# Mutating a nanobody against a GGDEF domain-containing protein

The target is a GGDEF domain-containing protein from Liquorilactobacillus nagelii.

Target sequence: MMIDLDNFKRVNDQFGHLEGNHLLQAFAKKLRLYFEVRYHEKVRVFRFGGEEFCIVLKGVTIDDAYATIWEFEELLKKEDYLTTGGQSVVISFSGGIARADPENNIHEAIRNADAAVYLAKSNGRAQIICPDCSID

Starting nanobody, numbered sequentially rather than by an antibody scheme: EVQLVESGGGLVQPGGSLRLSCTASGMTGDLLAMGWYRQAPGNQRELAATIFYNGRTYYADSVKGRFTISRDKNTVYLQMNSLKPEDTAVYYCHLLVRDDGGQPLDYWGQGTQVTVSS

Predicted complex (target, then binder):
Amino acid sequence: MMIDLDNFKRVNDQFGHLEGNHLLQAFAKKLRLYFEVRYHEKVRVFRFGGEEFCIVLKGVTIDDAYATIWEFEELLKKEDYLTTGGQSVVISFSGGIARADPENNIHEAIRNADAAVYLAKSNGRAQIICPDCSID
Amino acid sequence: EVQLVESGGGLVQPGGSLRLSCTASGMTGDLLAMGWYRQAPGNQRELAATIFYNGRTYYADSVKGRFTISRDKNTVYLQMNSLKPEDTAVYYCHLLVRDDGGQPLDYWGQGTQVTVSS
Repeated sequence: MMIDLDNFKRVNDQFGHLEGNHLLQAFAKKLRLYFEVRYHEKVRVFRFGGEEFCIVLKGVTIDDAYATIWEFEELLKKEDYLTTGGQSVVISFSGGIARADPENNIHEAIRNADAAVYLAKSNGRAQIICPDCSID
Repeated sequence: EVQLVESGGGLVQPGGSLRLSCTASGMTGDLLAMGWYRQAPGNQRELAATIFYNGRTYYADSVKGRFTISRDKNTVYLQMNSLKPEDTAVYYCHLLVRDDGGQPLDYWGQGTQVTVSS
């Protein structure tokens, strides 16, 4: 699973690079806790780039992964990020989910998930694209 | 330079069918996906269907079961069946590639009008 924070450049432009880094750290902590509490050793969360995160799930169905990230998205809507200056910022992300075939290396799954993230961003952001999911 | 040539739009009655095609030329880098977005008057552009480089497909909920996307090399097709007035929009071909620097780049067709009206 790949996710990318929406409009992160705007946060840096409005609040400065240091505040942007604090937002990334806060988001990463929430993301890790939400997935690790549910999946324990079945999950690894990585920061893949500047504002991109990768979530690797082993032994978890793609539909279950989709449901979990969708629930996480709903929780983020309820809690604004508070800047160090006390200003409230709405955080959203765009995501892409791809199945990793046991016989394939993870690079193919990353390539598909990365494309799905880009499509989510091009389709108006704040959404998850999962080509192999059966859930609406 | 990348060029996208679209065809197949037009006027059709509700319940009718249309087939869109789009051919990409002048690409550099690796193909990630090809697909179709649509934009009705007064609305934001929305993703309708995409086919990934490995043949996997994605459909918006509003078109699932009615639209079928397929690809032959650099040409993508959208078979649109059971068309509804709500499908009336300009349909844009979309090409997603990864350049040699590893960054995704997208390209858009000029759009083809699809009108579903009695």

All structures and binding outcomes here are computed predictions, and none has been measured.

## 1. T50K

Should T50K go into the affinity-maturation round?

No; it is predicted to undermine binding relative to the starting design, which remains the reference. Thr50 in the binder's CDR2 rests against target Leu119, and with lysine no reliable bound arrangement emerges. A long, charged side chain probably suits this hydrophobic spot poorly.

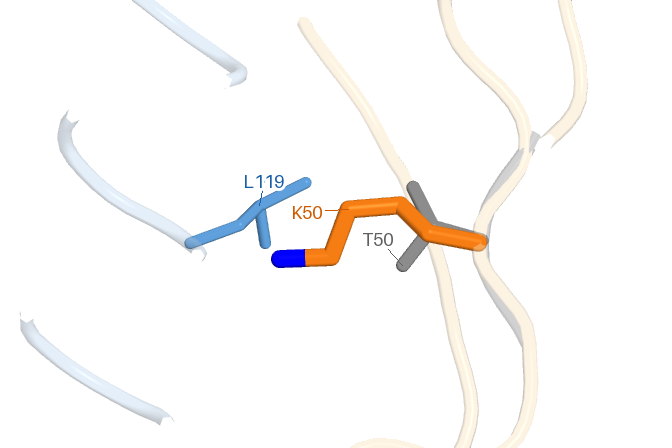
T50K laid onto the earlier design's pose near target Leu119, with the old side chain gray, the new one orange and the target's residues blue. Each close-up shows one of several predicted models, with close polar atoms joined by dashes; the text counts only contacts that most of the models share.

## 2. R98H

Does binding rise after R98H?

No, predicted binding falls, and the reference stands. Arg98 in CDR3 forms a salt bridge with target Asp114, whereas the histidine mutant cannot be placed with confidence. Histidine is shorter and mostly uncharged, but this mutant alone cannot show whether the missing charge or the new ring is responsible.

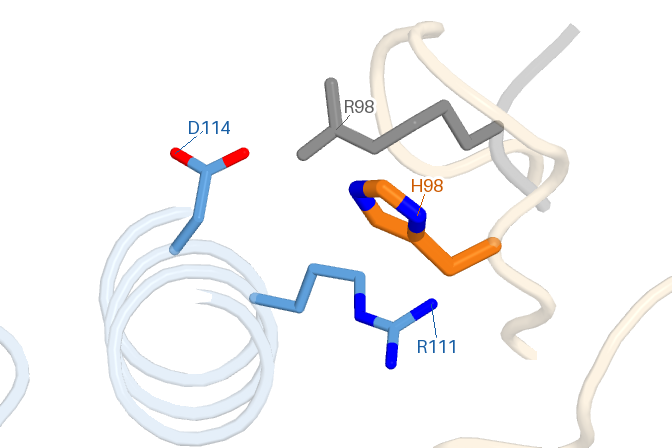
R98H with target Arg111 and Asp114.

## 3. R56A

Is the R56A mutant worth synthesizing if the goal is tighter binding?

Yes, likely so: predicted binding improves greatly, and this mutant becomes the reference. Arg56 in CDR2 lies against target Asp132 and forms a salt bridge with it, while alanine only grazes target Pro131 and Asp132.

In exchange, binder Thr57 gains hydrogen bonds to Asp132, including one between the backbones, and binder Tyr37 gains one to target Ser122. Removing the long side chain plausibly lets CDR2 settle against the target loop, a fit worth more than the charge pair.

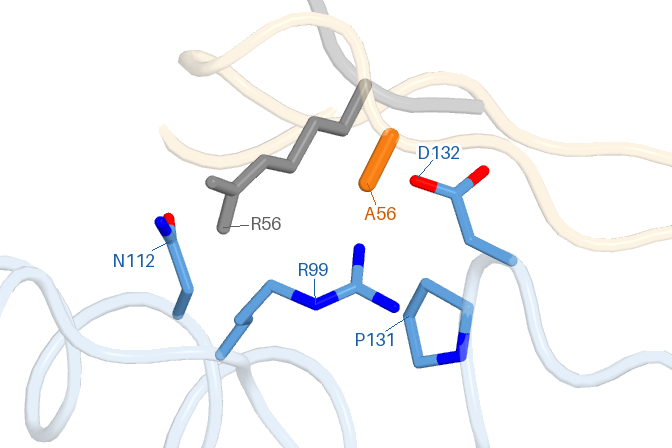
R56A with target Arg99, Asn112, Pro131 and Asp132.

## 4. F52L

What is the effect of F52L on binding?

Negative, and strongly so in the prediction, so Phe52 stays. This CDR2 ring covers target Ala115, Ala116, Leu119 and Pro131, and the leucine mutant yields no dependable complex. Leucine is also hydrophobic, but probably lacks the broad face needed to span both helix and loop.

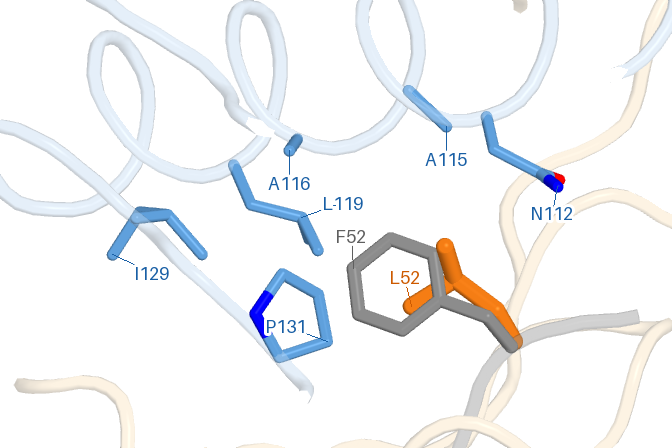
F52L with target Ala115, Ala116, Leu119, Pro131 and their neighbors.

## 5. R98L

Should R98L go into the affinity-maturation round?

It is optional; predicted binding is about the same, and the reference keeps arginine. The binder gives up its salt bridge to target Asp114, and leucine leans on target Arg111 instead. Either the bridge contributes little, or the new contact makes up for it.

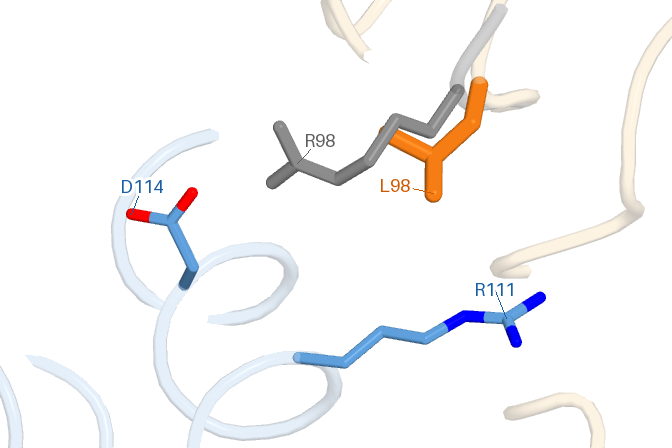
R98L with target Arg111 and Asp114.

## 6. Y53V

Does binding rise after Y53V?

Yes, it is predicted to rise, and Y53V joins R56A in the reference. Tyr53 in CDR2 only brushes target Glu108 and Asn112, and valine keeps just a faint contact with Asn112. Binder Leu32 also loses its contact with target Arg111. Shedding a bulky, little-used ring may ease the fit, but the contacts do not explain the gain.

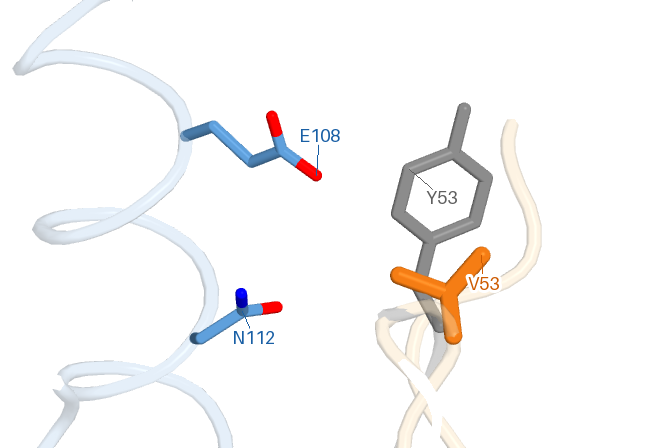
Y53V with target Glu108 and Asn112.

## 7. L32F

Is the L32F mutant worth synthesizing for tighter binding?

No, it is predicted to bind far worse and is dropped. Leu32 in CDR1 sits against target Ala115. Phenylalanine keeps that contact and reaches target Arg111, but the hydrogen bond from binder Tyr37 to target Ser122 disappears. The larger ring may shift the nanobody enough to spoil the fit farther along the helix.

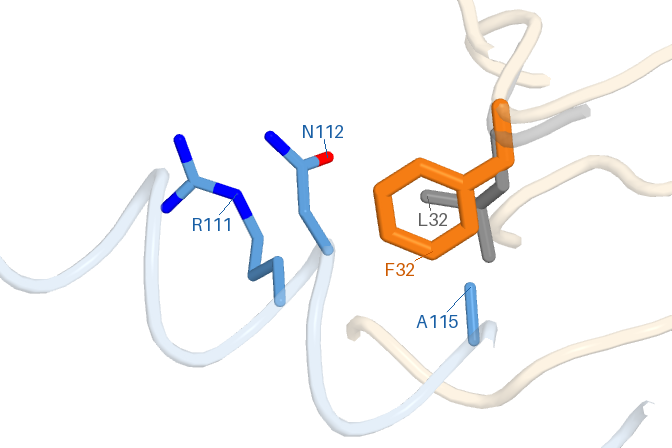
L32F with target Arg111, Asn112 and Ala115.

## 8. R98L

What does R98L do to binding now that Y53V is present?

Neutral, according to the prediction, and the reference is unchanged. The salt bridge to target Asp114 is lost again, and this time leucine scarcely reaches target Arg111. With so little replacing it, the bridge looks dispensable in this background.

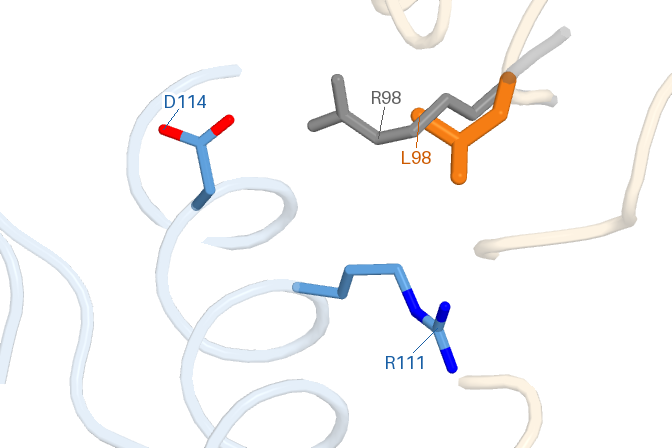
R98L beside target Arg111 and Asp114.

## 9. L96I

Does L96I belong in the affinity-maturation round?

No; it weakens modelled binding and is left out. Leu96 in CDR3 touches target Ala115 and Tyr118, while isoleucine retains only Tyr118. Target Leu119 loses binder Phe52 and meets binder Tyr37 and Leu47 instead, and Tyr37 loses its hydrogen bond to target Ser122. Branching nearer the backbone seems enough to unsettle the surrounding interface, even at equal size.

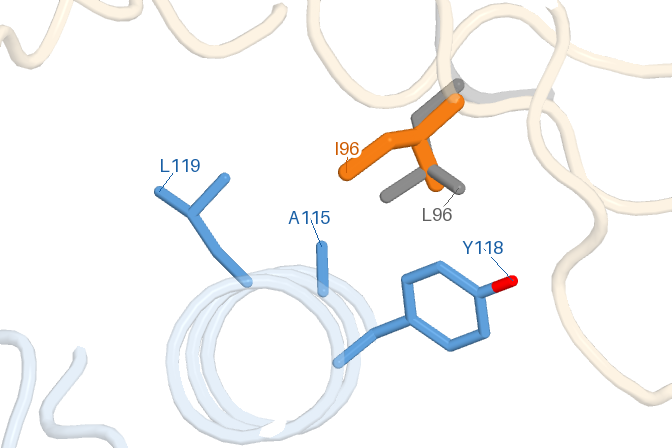
L96I with target Ala115, Tyr118 and Leu119.

## 10. N54T

Does binding rise after N54T?

No, computed binding falls, so Asn54 is retained. This CDR2 residue skims target Glu108 and Asn112, whereas threonine presses against Glu108. Crowding a carboxylate with a branched, partly nonpolar side chain may be unfavorable, though the contacts give no clear cause.

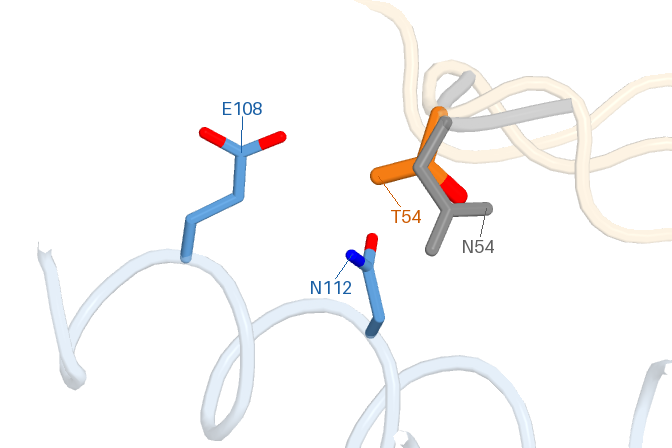
N54T with target Glu108 and Asn112.

## 11. L96F

Is L96F worth making if tighter binding is the goal?

No, it is expected to bind much worse, and the reference holds. Binder Leu96 fits against target Ala115 and Tyr118, but the phenylalanine mutant finds no convincing placement. Together with the isoleucine result, this suggests that the site depends on leucine's shape as well as its hydrophobicity.

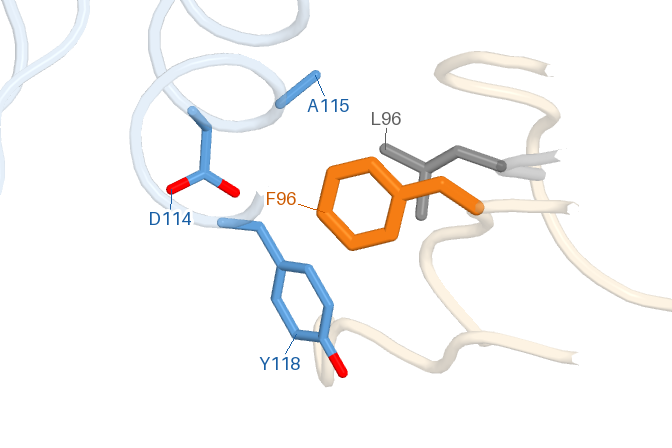
L96F with target Asp114, Ala115 and Tyr118.

## 12. D106Y

What is the effect of D106Y on binding?

Negative, by a large predicted margin, so Asp106 stays. This CDR3 aspartate touches target Tyr118 and hydrogen-bonds to it. Tyrosine contacts both Tyr118 and target Leu119 but loses the bond. The extra nonpolar contact apparently cannot replace a compact, well-placed hydrogen-bond acceptor.

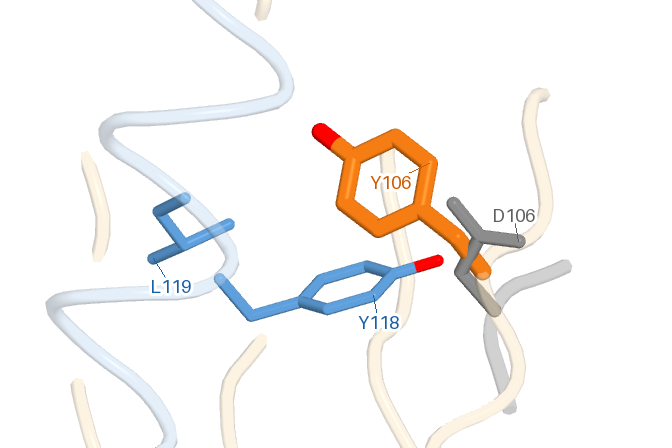
D106Y with target Tyr118 and Leu119.

## 13. D30S

Should D30S go into the affinity-maturation round?

It is optional; modelled binding seems unaffected, and the mutation is not carried forward. Asp30 in CDR1 forms a salt bridge with target Arg111, while serine makes no lasting contact. Charge pairs exposed to water often contribute little, which may be the case here.

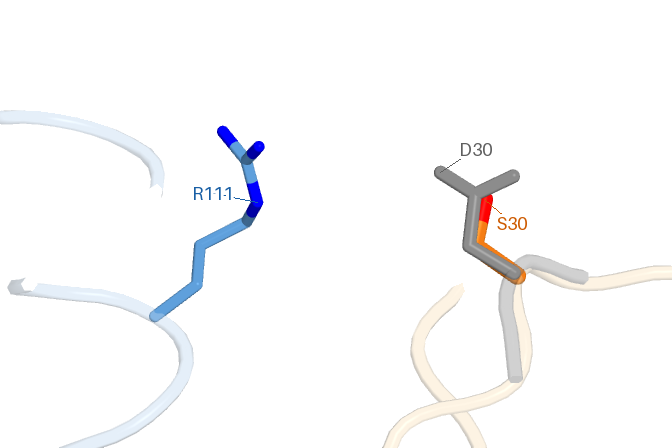
D30S with target Arg111.

## 14. P104Q

Does binding rise after P104Q?

Yes, predicted binding rises, and the reference becomes R56A+Y53V+P104Q. Pro104 in CDR3 rests only on target Tyr118. Glutamine preserves that contact, lies against target Asp114, and hydrogen-bonds to both Asp114 and the backbone of target Ala115. Binder Leu47 also gains contact with target Leu119. The benefit probably comes from an amide that reaches polar groups proline cannot engage.

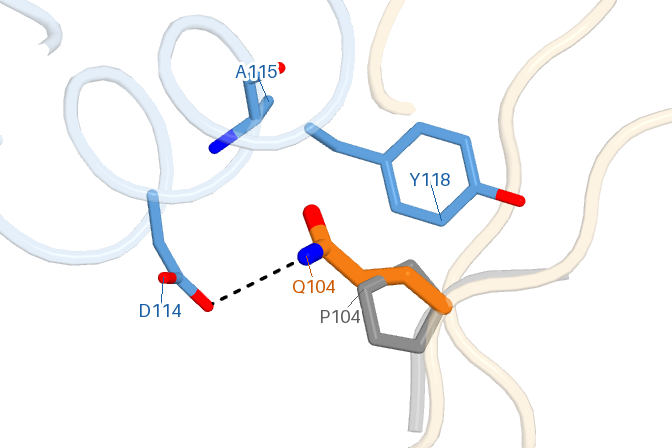
P104Q with target Asp114, Ala115 and Tyr118.

## 15. L32P

Is the L32P mutant worth synthesizing for tighter binding?

No, it is predicted to bind worse and is set aside. Binder Leu32 sits against target Ala115, which proline hardly reaches. Binder Arg98 gains a hydrogen bond to the backbone of target Arg111, but binder Thr57 loses one to target Asp132. Binder Leu47 and Gln104 also stop resting on target Leu119 and Asp114, respectively. Short, rigid proline may leave a gap or reshape CDR1.

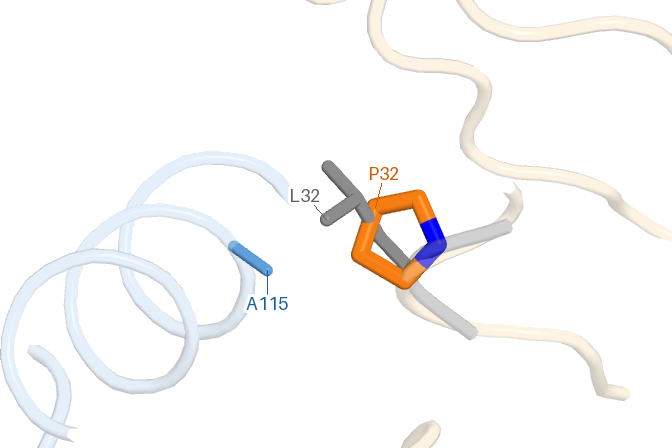
L32P with target Ala115.

## 16. Y59G

How does Y59G affect binding?

Neutral, as modelled, and the reference keeps Tyr59. Neither residue at this CDR2 position makes sustained contact with the target. A hydrogen bond from binder Thr57 to target Asp132 and the salt bridge from binder Lys64 to target Asp136 both disappear, suggesting that neither is essential.

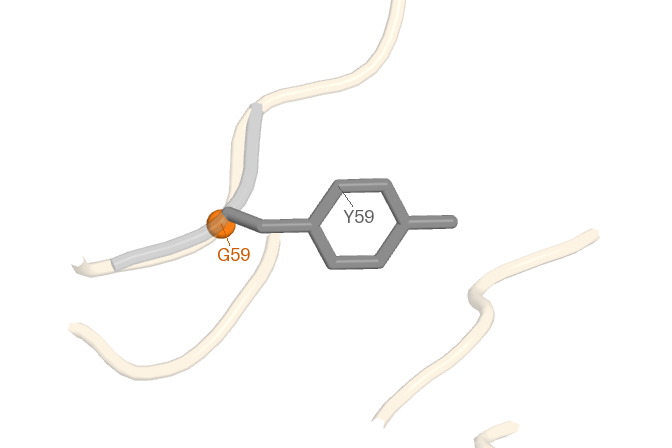
Y59G, with no target residue close enough to be drawn.

## 17. T50K

Should T50K go into the affinity-maturation round on top of R56A+Y53V+P104Q?

No; it is predicted to undermine binding severely and is discarded. Binder Thr50 still lies against target Leu119, and lysine again leaves no trustworthy bound structure. The changes elsewhere apparently do nothing to accommodate a long, charged side chain here.

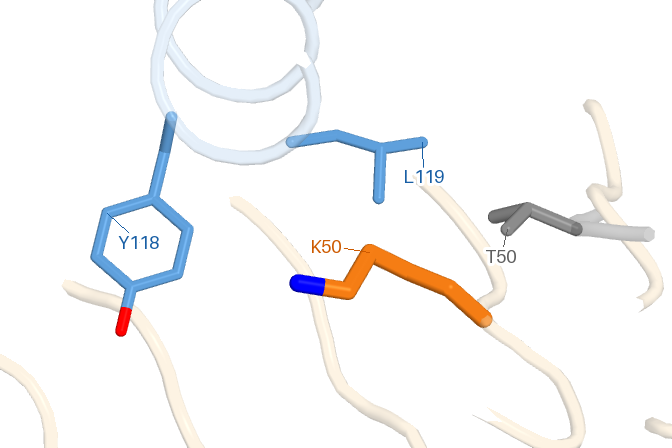
T50K with target Tyr118 and Leu119.

## 18. L96W

Does binding rise after L96W?

No, it falls sharply in the prediction, and leucine stays. Binder Leu96 nestles against target Ala115 and Tyr118, whereas the tryptophan mutant cannot be positioned reliably. As with phenylalanine, the aromatic side chain is probably too large for the space.

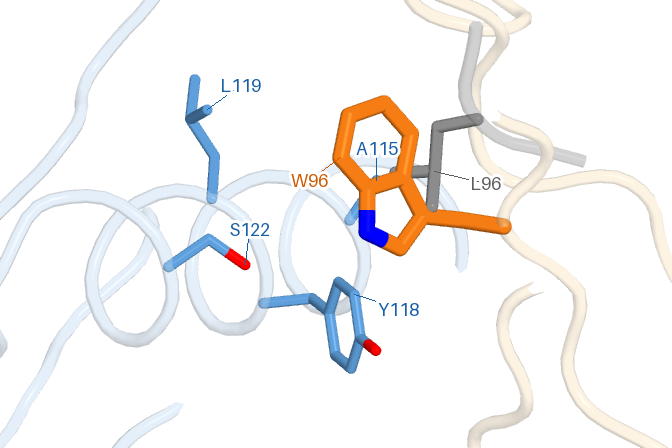
L96W with target Ala115, Tyr118, Leu119 and Ser122.

## What does this target want from a binder?

The best design overall is R56A+Y53V+P104Q. It is predicted to bind far better than the starting nanobody, with moderate confidence in the modelled interface.

Final sequence: EVQLVESGGGLVQPGGSLRLSCTASGMTGDLLAMGWYRQAPGNQRELAATIFVNGATYYADSVKGRFTISRDKNTVYLQMNSLKPEDTAVYYCHLLVRDDGGQQLDYWGQGTQVTVSS

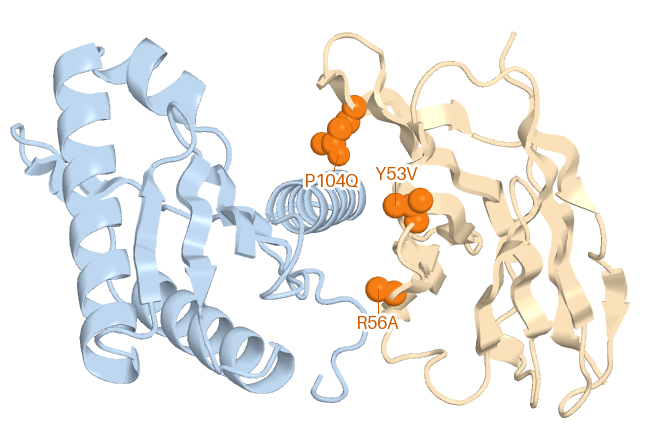
The whole final complex, with the target pale blue, the binder pale orange and the side chains of R56A+Y53V+P104Q as orange spheres.

The predictions favor a closely fitted, largely nonpolar surface over target Ala115, Tyr118 and Leu119. On the binder, that means an aromatic ring at 52, leucines at 32 and 96, and a small, uncharged residue such as threonine at 50.

Around that core, they favor hydrogen bonds: from binder Gln104 to target Asp114 and Ala115, from binder Asp106 to target Tyr118, and from binder Tyr37 to target Ser122. Smaller side chains are preferred at binder positions 53 and 56, with Ala56 apparently letting the Thr57 backbone meet target Asp132. Binder Leu47 and Tyr58 also contact the target, but no mutant tests them.

The salt bridges from binder positions 30, 64 and 98 look dispensable, although histidine at 98 fares worse. The other changes the predictions disfavor are lysine at 50, leucine at 52, threonine at 54, phenylalanine or proline at 32, isoleucine or large rings at 96, and tyrosine at 106.